# An antibody Fv against an unannotated Actinomycetota protein

A glutamate on a helix near the end of the target is the landmark of this site, where side chains and backbone from the antibody's first light-chain loop converge to form hydrogen bonds. The target is an unannotated protein from Actinomycetota. All structures and binding effects here are computational estimates, and it would take experiments to confirm them.

Target sequence: MDDNGYLAITDRIKDMFIVGGFNAYPAEIENALLTHPSVAQVAVVGQPDDRLGEVGHAFVVLRTEQTVSEQELIEWSRQCMANYKVPRHVTFVDLLPLNASGKVLKYELRARTLG

Starting design: VH: EVQLVESGGGLVQPGGSLRLSCAASGFTFSNYYMNWVRQAPGKGLEWVGEIETKSNSSTTHYAESVKGRFTISRDDSKNSLYLQMNSLKTEDTAVYYCARTDGDAETDDYFPTGLDPWGQGTTVTVSS VL: DIVMTQTPLSLSVTPGQPASISCKSSQSLVSFGGIDYLNWVLQKPGQSPQRLIYEASNRSSGVPDRFSGSGSGTDFTLKISRVEAEDVGVYYCMQNEGLATFGQGTKLEIK

Folding the sequences together gives this model.
């Protein structure tokens, strides 16, 4: 039986970014953000940062009729995760870009962070 | 190096059936979406359909003109793409190309960059 | 379906002169990330199609730099800075923002 260790290692090798020398794993950050009562969907990517190499950028779909600011969500994140995991950018979107199977197209998210 | 070779074309009467095959080599076939594109004599290119990877449940998509009559399948163990054509009409007469959606779909950063490469084509003639 | 409209449908060019082909889509080809999913394909006489340009402006490997693509959204252009005899064939634009569709083709001939 393939255990969570093998699957997690494979996912972390393929989906991670580095913040000031620390490995950040989007799935951990996404899971924490999903516990926020206003968050319906989230996807996190790394984006280039002059000082830290990369920082997290969260793309967030809010639950119907919910509001939260970027500042509020970042401050909330500081209460529930280590500082290097805290996203330094939050973009609110109506929809996440998905393939036909419902997987998030993270290439599209990264392209938006670059410009 | 990277090659796609179609086969199975021929002459068939209206209402008949044919099965086309496409043999792939030089790349990890199971990682790529695959397509059929056709070209009627003297006409332009028409996309026929697409099949996704096994990790995306081998989901298929079809042009409206062939939906319900054509079925795309793949066999990753044989590096092969298939097109089952049923209830054929004279308007299905064409050269049929297989083509790869370029971009490894099994990476975290799937990114399709058009159709590359294309096969040499196989001719289907539907005529009384 | 996204309709792709090419102009002109036929083009006759003196060798060494430039050529320009327009492609218009019935809706924007720009993705969430700002990517234009517009491709240019060449079919030389008696040959299968081959990709020239992807993402509106990126040349495929082996494509000479006299070919350039430009445009965004719904309006796209393929330019050949100096047409050569080997450039004869039919040029198609193709979108893959949705289910793939092709333009009608532009036949390029040498005068």
């Amino acid at each position: 039986m393939d255990d969570n260790g093998y699957l997690a290692i494979t996912d972390r090798i393929k989906d991670m970014f580095i913040v000031g020398g620390f490995n950040a794993y989007p799935a951990e950050i996404e899971n924490a953000l999903l516990t926020h009562p206003s968050v319906a969907q989230v996807a996190v990517v790394g984006q280039p940062d002059d000082r830290l190499g990369e920082v997290g950028h969260a793309f967030v779909v809010l639950r119907t009729e919910q509001t939260v600011s970027e500042q509020e969500l970042i401050e909330w994140s500081r209460q529930c995760m280590a500082n290097y995991k805290v996203p330094r950018h939050v973009t609110f979107v109506d929809l996440l870009p998905l393939n036909a199977s419902g997987k998030v197209l993270k290439y599209e998210l990264r392209a938006r962070t670059l410009g | 190096e990277v090659q796609l070779v179609e086969s199975g074309g021929g002459l068939v009467q209206p209402g008949g059936s044919l099965r086309l095959s496409c043999a792939a080599s030089g790349f990890t076939f199971s990682n790529y979406y695959m397509n059929w594109v056709r070209q009627a004599p003297g006409k332009g290119l028409e996309w026929v359909g697409e099949i996704e990877t096994k990790s995306n449940s081998s989901t298929t998509h079809y042009a409206e003109s062939v939906k319900g009559r054509f079925t795309i399948s793949r066999d990753d163990s044989k590096n092969s793409l298939y097109l089952q054509m049923n209830s054929l009409k004279t308007e299905d007469t064409a050269v049929y190309y297989c083509a790869r959606t370029d971009g490894d779909a099994e990476t975290d950063d799937y990114f399709p960059t058009g159709l590359d490469p294309w096969g040499q084509g196989t001719t289907v003639t539907v005529s009384s | 379906d996204i309709v792709m409209t090419q102009t002109p449908l036929s083009l006759s060019v003196t060798p060494g002169q430039p050529a320009s082909i327009s492609c218009k889509s019935s809706q924007s080809l720009v993705s969430f990330g700002g990517i234009d999913y517009l491709n240019w394909v060449l079919q030389k006489p008696g040959q299968s199609p081959q990709r020239l340009i992807y993402e509106a402006s990126n040349r495929s490997s082996g494509v000479p730099d006299r070919f350039s693509g430009s445009g965004s959204g719904t309006d796209f252009t393929l330019k050949i800075s100096r047409v050569e005899a080997e450039d004869v064939g039919v040029y198609y634009c193709m979108q893959n923002e949705g289910l793939a569709t092709f333009g009608q083709g532009t036949k390029l001939e040498i005068k």

Numbering runs sequentially along each chain, without an antibody numbering scheme. Binder residues are marked heavy or light, and all others, including that glutamate, E108, are the target's. Each variant is made from and compared with the reference, the best design so far.

## Heavy D109→E and light G33→Q

In the starting design, heavy D109 in CDR-H3 forms a salt bridge with target R110, and light G33 in CDR-L1 hydrogen-bonds to E108 through its backbone. Lengthening the acid to glutamate and swapping the glycine for glutamine brings a large predicted loss.

The variant cannot be placed reliably on the target, so there are no new contacts to read. Either longer side chain may crowd the interface, but their effects are not separated.

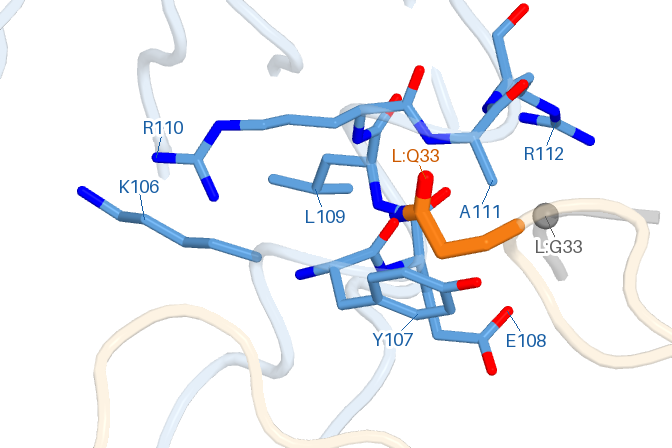
Light G33→Q is laid onto the earlier pose, with the old side chain gray, the new one orange and target residues K106 to R112 blue. Here and below, any dashes link polar atoms that lie close in one sampled model; the text follows the consensus of the predictions, so the two can differ.

## Heavy D109→V and light F32→H

Valine replaces heavy D109, the partner of R110. Histidine replaces light F32 in CDR-L1, which rests against target F59, V93, P97, E108, L109 and R112 and has a backbone hydrogen bond to R112. The variant ranks far lower.

No dependable pose emerges. Valine cannot form a salt bridge, and histidine is rather polar for a largely hydrophobic patch, so either swap could be responsible.

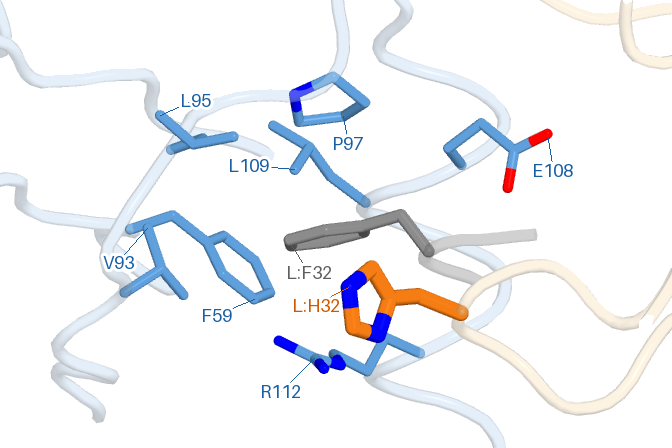
Light F32→H is overlaid on the earlier pose among target F59, V93, P97, L109 and R112.

## Light G33→S

Light G33, whose only contact is its backbone bond to E108, becomes serine. This swap is predicted to improve binding, and the variant becomes the reference.

Serine keeps the backbone bond, adds a side-chain hydrogen bond to E108 and fits against A111 and R112. The pose shifts: heavy E52 now bonds to N99, heavy H61 bonds to S101, heavy F111 meets E108, and heavy D108 no longer sits close to the like-charged D15. A small hydroxyl-bearing side chain seems to suit the space beside the helix, though the wider adjustment may share the credit.

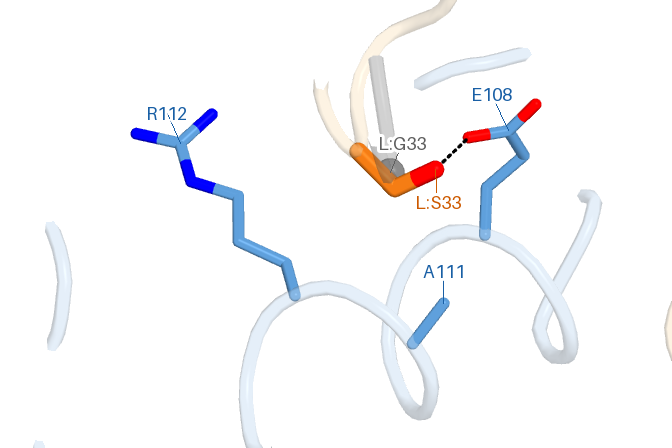
Light G33→S is shown with target E108, A111 and R112.

## Light I35→K and light Y37→H

Both swaps lie in CDR-L1. Light I35 has no stable target contact in the reference, while light Y37 leans on E108 and hydrogen-bonds to it. With lysine and histidine in their places, the variant ranks higher, and both are carried forward.

Light H37 retains the hydrogen bond without the packing, and light K35 finds no steady partner. These contacts do not explain the gain. Extra positive charge in the loop facing E108 might help, but neither swap is tested alone.

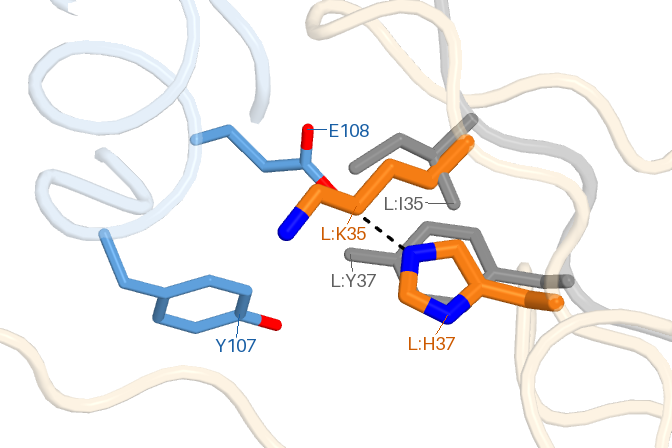
Light Y37→H and light I35→K appear with target Y107 and E108.

## Heavy E52→L and light F32→L

Heavy E52 in CDR-H2 hydrogen-bonds to N99 and pairs with the charge of K103, while light F32 covers the patch around F59 and L109. Making both leucine is predicted to impair binding severely.

The modelled complex is too uncertain to interpret. Leucine can reproduce neither the glutamate's polar bonds nor the phenylalanine's broad, flat face, and either deficit could matter.

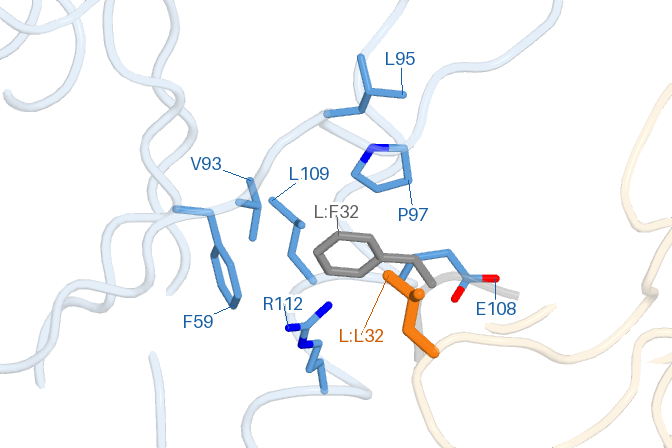
Light F32→L is set on the earlier pose beside target F59, V93, L95, P97 and L109.

## Heavy N56→D

Heavy N56 in CDR-H2 reaches K103 through a backbone hydrogen bond. With aspartate there, the variant ranks about level with the reference, which stays in place.

Heavy D56 trades that bond for salt bridges with K14 and K103. The cost of drawing charged groups out of water may offset their attraction.

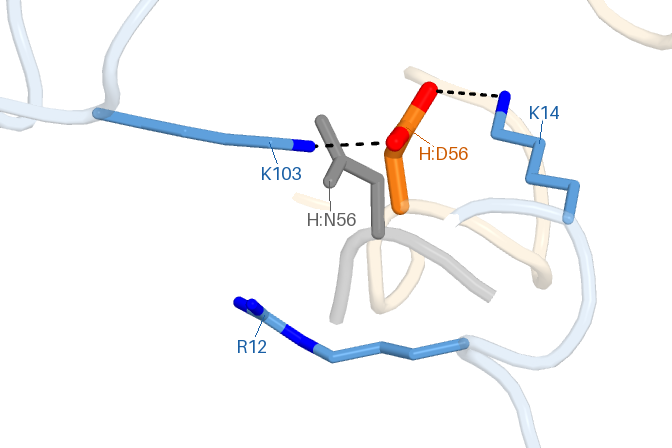
Heavy N56→D is drawn with target R12, K14 and K103.

## Light H37→R

Arginine takes the place of light H37, a hydrogen-bond partner of E108. The result is a predicted gain, and this variant is the new reference.

The contact becomes a salt bridge. Tyrosine is neutral and histidine mostly so, whereas arginine offers both hydrogen-bond donors and a full positive charge, which probably makes it the better match for the carboxylate.

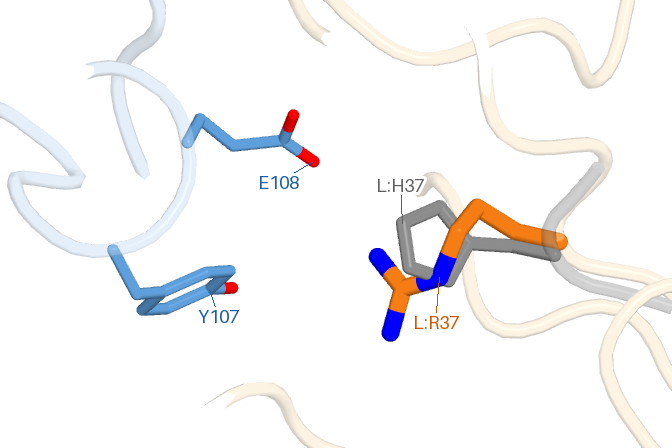
Light H37→R is shown beside target Y107 and E108.

## Heavy N56→D in the light R37 background

In the updated reference, heavy N56 still makes its backbone bond to K103, and it is again swapped for aspartate. Predicted binding is essentially unchanged, and asparagine stays.

The salt bridges to K14 and K103 form as before, but heavy E106 loses its own to K14. The acids may be competing for the same lysine, although that would not account for the earlier tie.

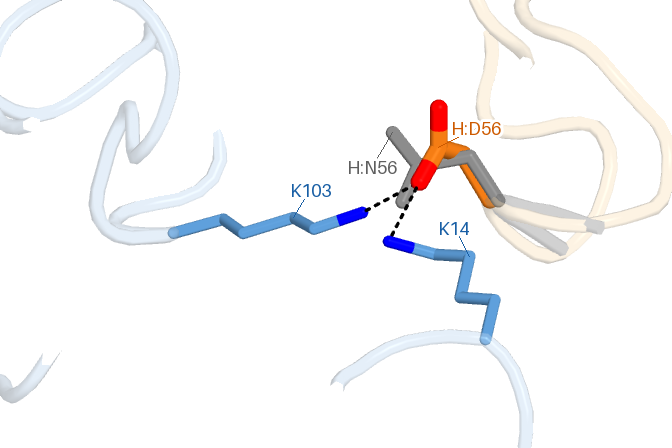
Heavy N56→D appears with target K14 and K103.

## Light F32→K

Light F32 lies on the hydrophobic patch, its backbone now bonded to both E108 and R112. Swapping it alone for lysine produces a large predicted loss.

The variant has no trustworthy pose. A charged amine is probably poorly accommodated among F59, V93, P97 and L109. This isolates the position's importance and agrees with the paired swaps that put histidine or leucine here.

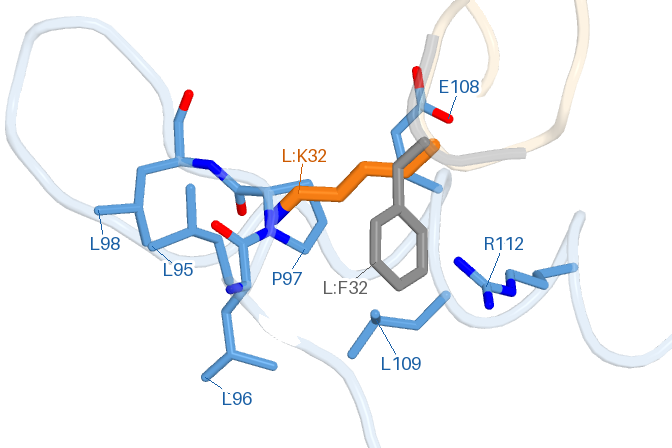
Light F32→K is laid onto the earlier pose near target L95, P97, E108, L109 and R112.

## Heavy K54→I

Heavy K54 sits in CDR-H2 without a lasting target contact. The isoleucine variant ranks about the same and is not kept.

Isoleucine does not engage the target either, which likely explains why exchanging a charge for a hydrophobic group matters so little.

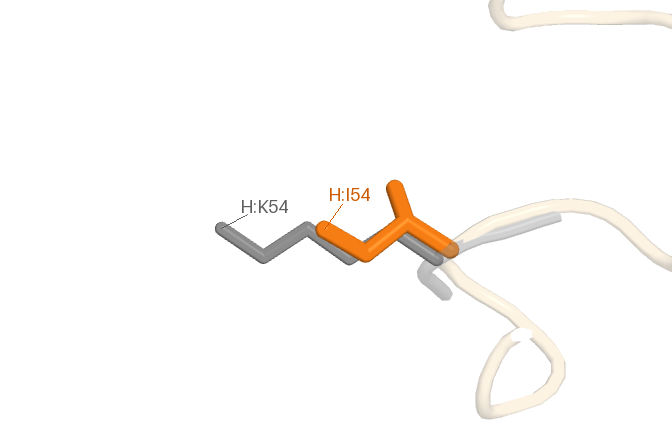
Heavy K54→I is shown with no target residue near enough to draw.

## Heavy P112→F and light S31→H

Heavy P112 in CDR-H3 rests against Y107, and light S31 in CDR-L1 hydrogen-bonds to E108. Swapping them for phenylalanine and histidine, respectively, is predicted to impair binding greatly.

No reliable arrangement of the complex is found. Both swaps put an aromatic ring where a compact residue meets the helix, so crowding is plausible at either position.

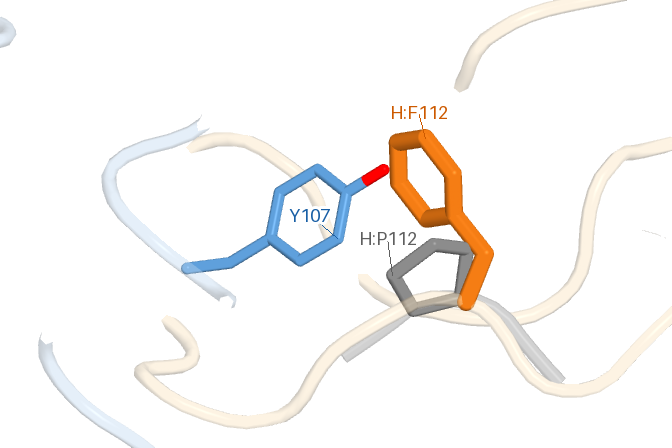
Heavy P112→F is overlaid on the earlier pose next to target Y107.

## Heavy S55→W

Heavy S55 in CDR-H2, which lies against K14, becomes tryptophan. The variant ranks lower than the reference.

The indole touches I13 as well as K14, and heavy N56 gains contact with K103, but the salt bridge from heavy E106 to K14 disappears. The bulky ring may disturb this polar region more than its extra packing repays.

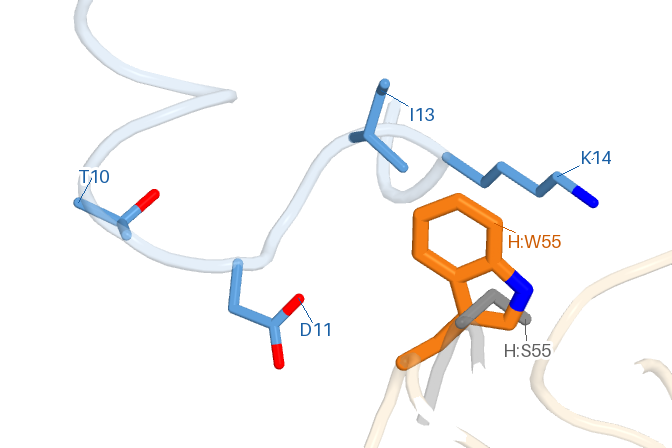
Heavy S55→W is drawn among target T10, D11, I13 and K14.

## Heavy K54→E and light R37→H

This variant reverses the charge of heavy K54, which has no steady partner, and returns light R37, salt-bridged to E108, to histidine. Together the swaps give a predicted loss.

Heavy E54 only grazes I13, and light H37 falls back to a hydrogen bond. The missing salt bridge is the likelier cause, since histidine and arginine have already been compared alone at this position, though heavy E54 may contribute.

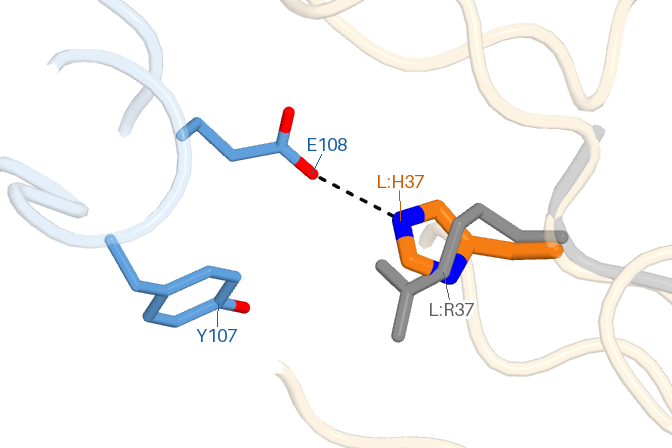
Light R37→H appears beside target Y107 and E108.

## Heavy S57→G

Heavy S57 in CDR-H2 just brushes T10 and K103. Trimming it to glycine makes no clear difference to predicted binding, so the reference stands.

Glycine has no persistent contact, suggesting that the serine's glancing ones contribute little.

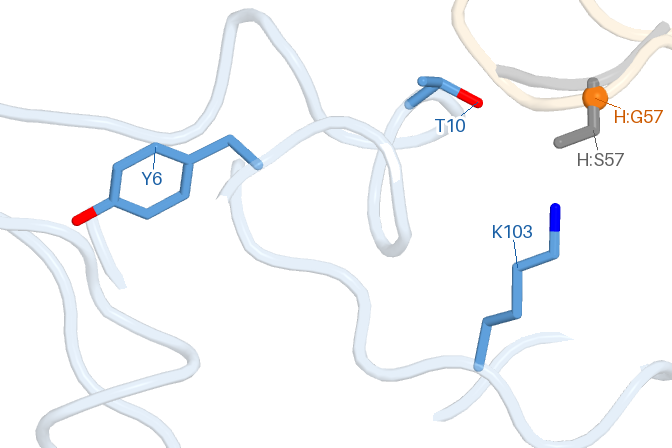
Heavy S57→G is shown with target Y6, T10 and K103.

## Heavy T59→Q and heavy P112→Y

Glutamine replaces heavy T59, a CDR-H2 residue hydrogen-bonded to K103, and tyrosine replaces heavy P112 against Y107. The pair ranks far lower.

Heavy Q59 bonds to and touches S101 instead, while heavy Y112 still meets Y107. The pose moves, adding bonds from heavy Y33 to N99 and heavy E52 to S101, but parting heavy F111 from E108 and light S33 from R112. The tyrosine may push the binder off its seat on the helix, though its effect is not isolated.

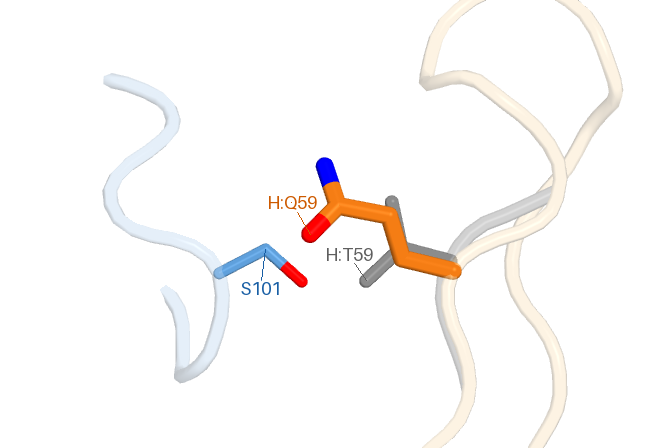
Heavy T59→Q is shown by target S101, with the old binder laid onto the new pose.

## Heavy P112→G and light S33→G

Heavy P112 contacts Y107, and light S33 bonds to E108 while nestling against E108, A111 and R112. Reducing both to glycine leads to a large predicted loss.

Heavy G112 loses hold of the target, and light G33 keeps only its backbone bond. In the shifted pose, the heavy chain gains contacts at N99 and S101, while heavy F111 leaves E108 and A111. Undoing the earlier serine gain probably costs something, and a more flexible CDR-H3 may add to it.

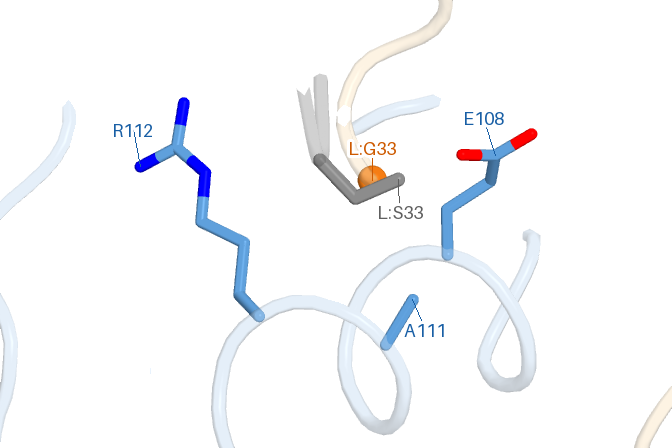
Light S33→G is drawn with target E108, A111 and R112.

## Heavy P112→V

Here heavy P112, the neighbour of Y107, is swapped alone for the similarly sized valine. This is predicted to impair binding sharply.

Valine still touches Y107, but the pose changes. Heavy F111 loses E108 and A111, and heavy E106 loses K14, although heavy E52 gains a bond to S101. Every variant that replaces this proline fares badly, whatever the new residue's size, which suggests that its constrained backbone holds CDR-H3 in shape.

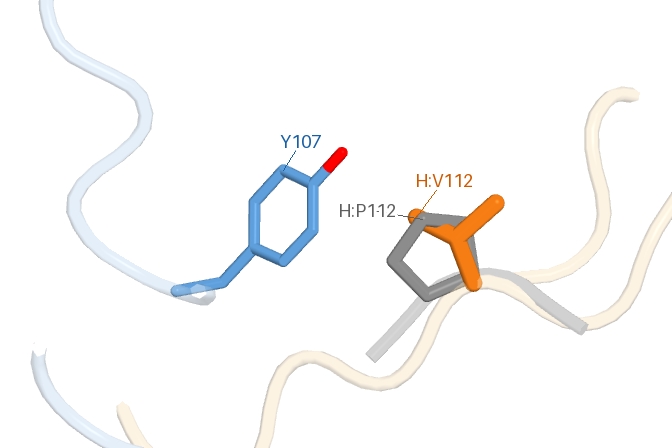
Heavy P112→V appears next to target Y107.

## The resulting design and what the target wants

The best design overall comes from the light H37→R variant. Relative to the start, it carries light G33→S, light I35→K and light Y37→R, and it ranks far higher, with a confidently predicted interface.

Final design: VH: EVQLVESGGGLVQPGGSLRLSCAASGFTFSNYYMNWVRQAPGKGLEWVGEIETKSNSSTTHYAESVKGRFTISRDDSKNSLYLQMNSLKTEDTAVYYCARTDGDAETDDYFPTGLDPWGQGTTVTVSS VL: DIVMTQTPLSLSVTPGQPASISCKSSQSLVSFSGKDRLNWVLQKPGQSPQRLIYEASNRSSGVPDRFSGSGSGTDFTLKISRVEAEDVGVYYCMQNEGLATFGQGTKLEIK

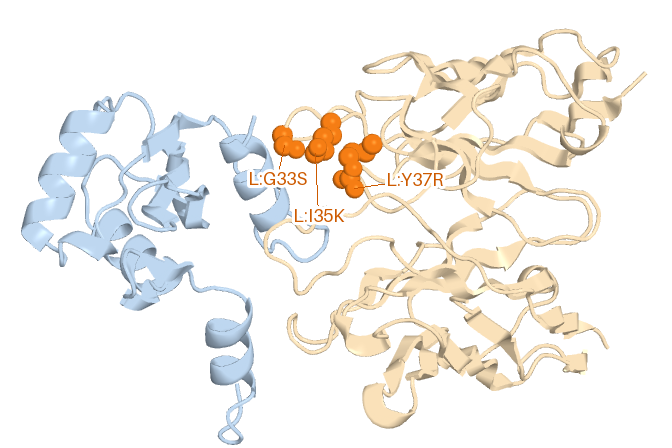
The whole final complex shows the target in pale blue, the binder in pale orange and the side chains that differ from the start as orange spheres.

The predictions favor a binder that surrounds target E108 with hydrogen-bond donors and positive charge: serine at light 33, arginine at light 37 and the retained light S31. Next to these, they favor phenylalanine at light 32 for the hydrophobic patch of F59, V93, P97 and L109. Light K35 is carried along without separate evidence of a benefit.

On the heavy chain, they favor proline at heavy 112, which meets Y107 and appears to keep heavy F111 against the helix. Polar residues complete the modelled interface, with heavy E52 and heavy T59 at K103 and heavy E106 at K14, though their individual worth is untested.

The swaps to avoid, by these predictions, are those that put lysine on the hydrophobic patch, replace the CDR-H3 proline, weaken the bonding to E108 or add bulk at heavy 55. The single swaps tried at heavy 54, 56 and 57 change little, even when they add salt bridges, so a new contact is best judged alongside whatever it displaces.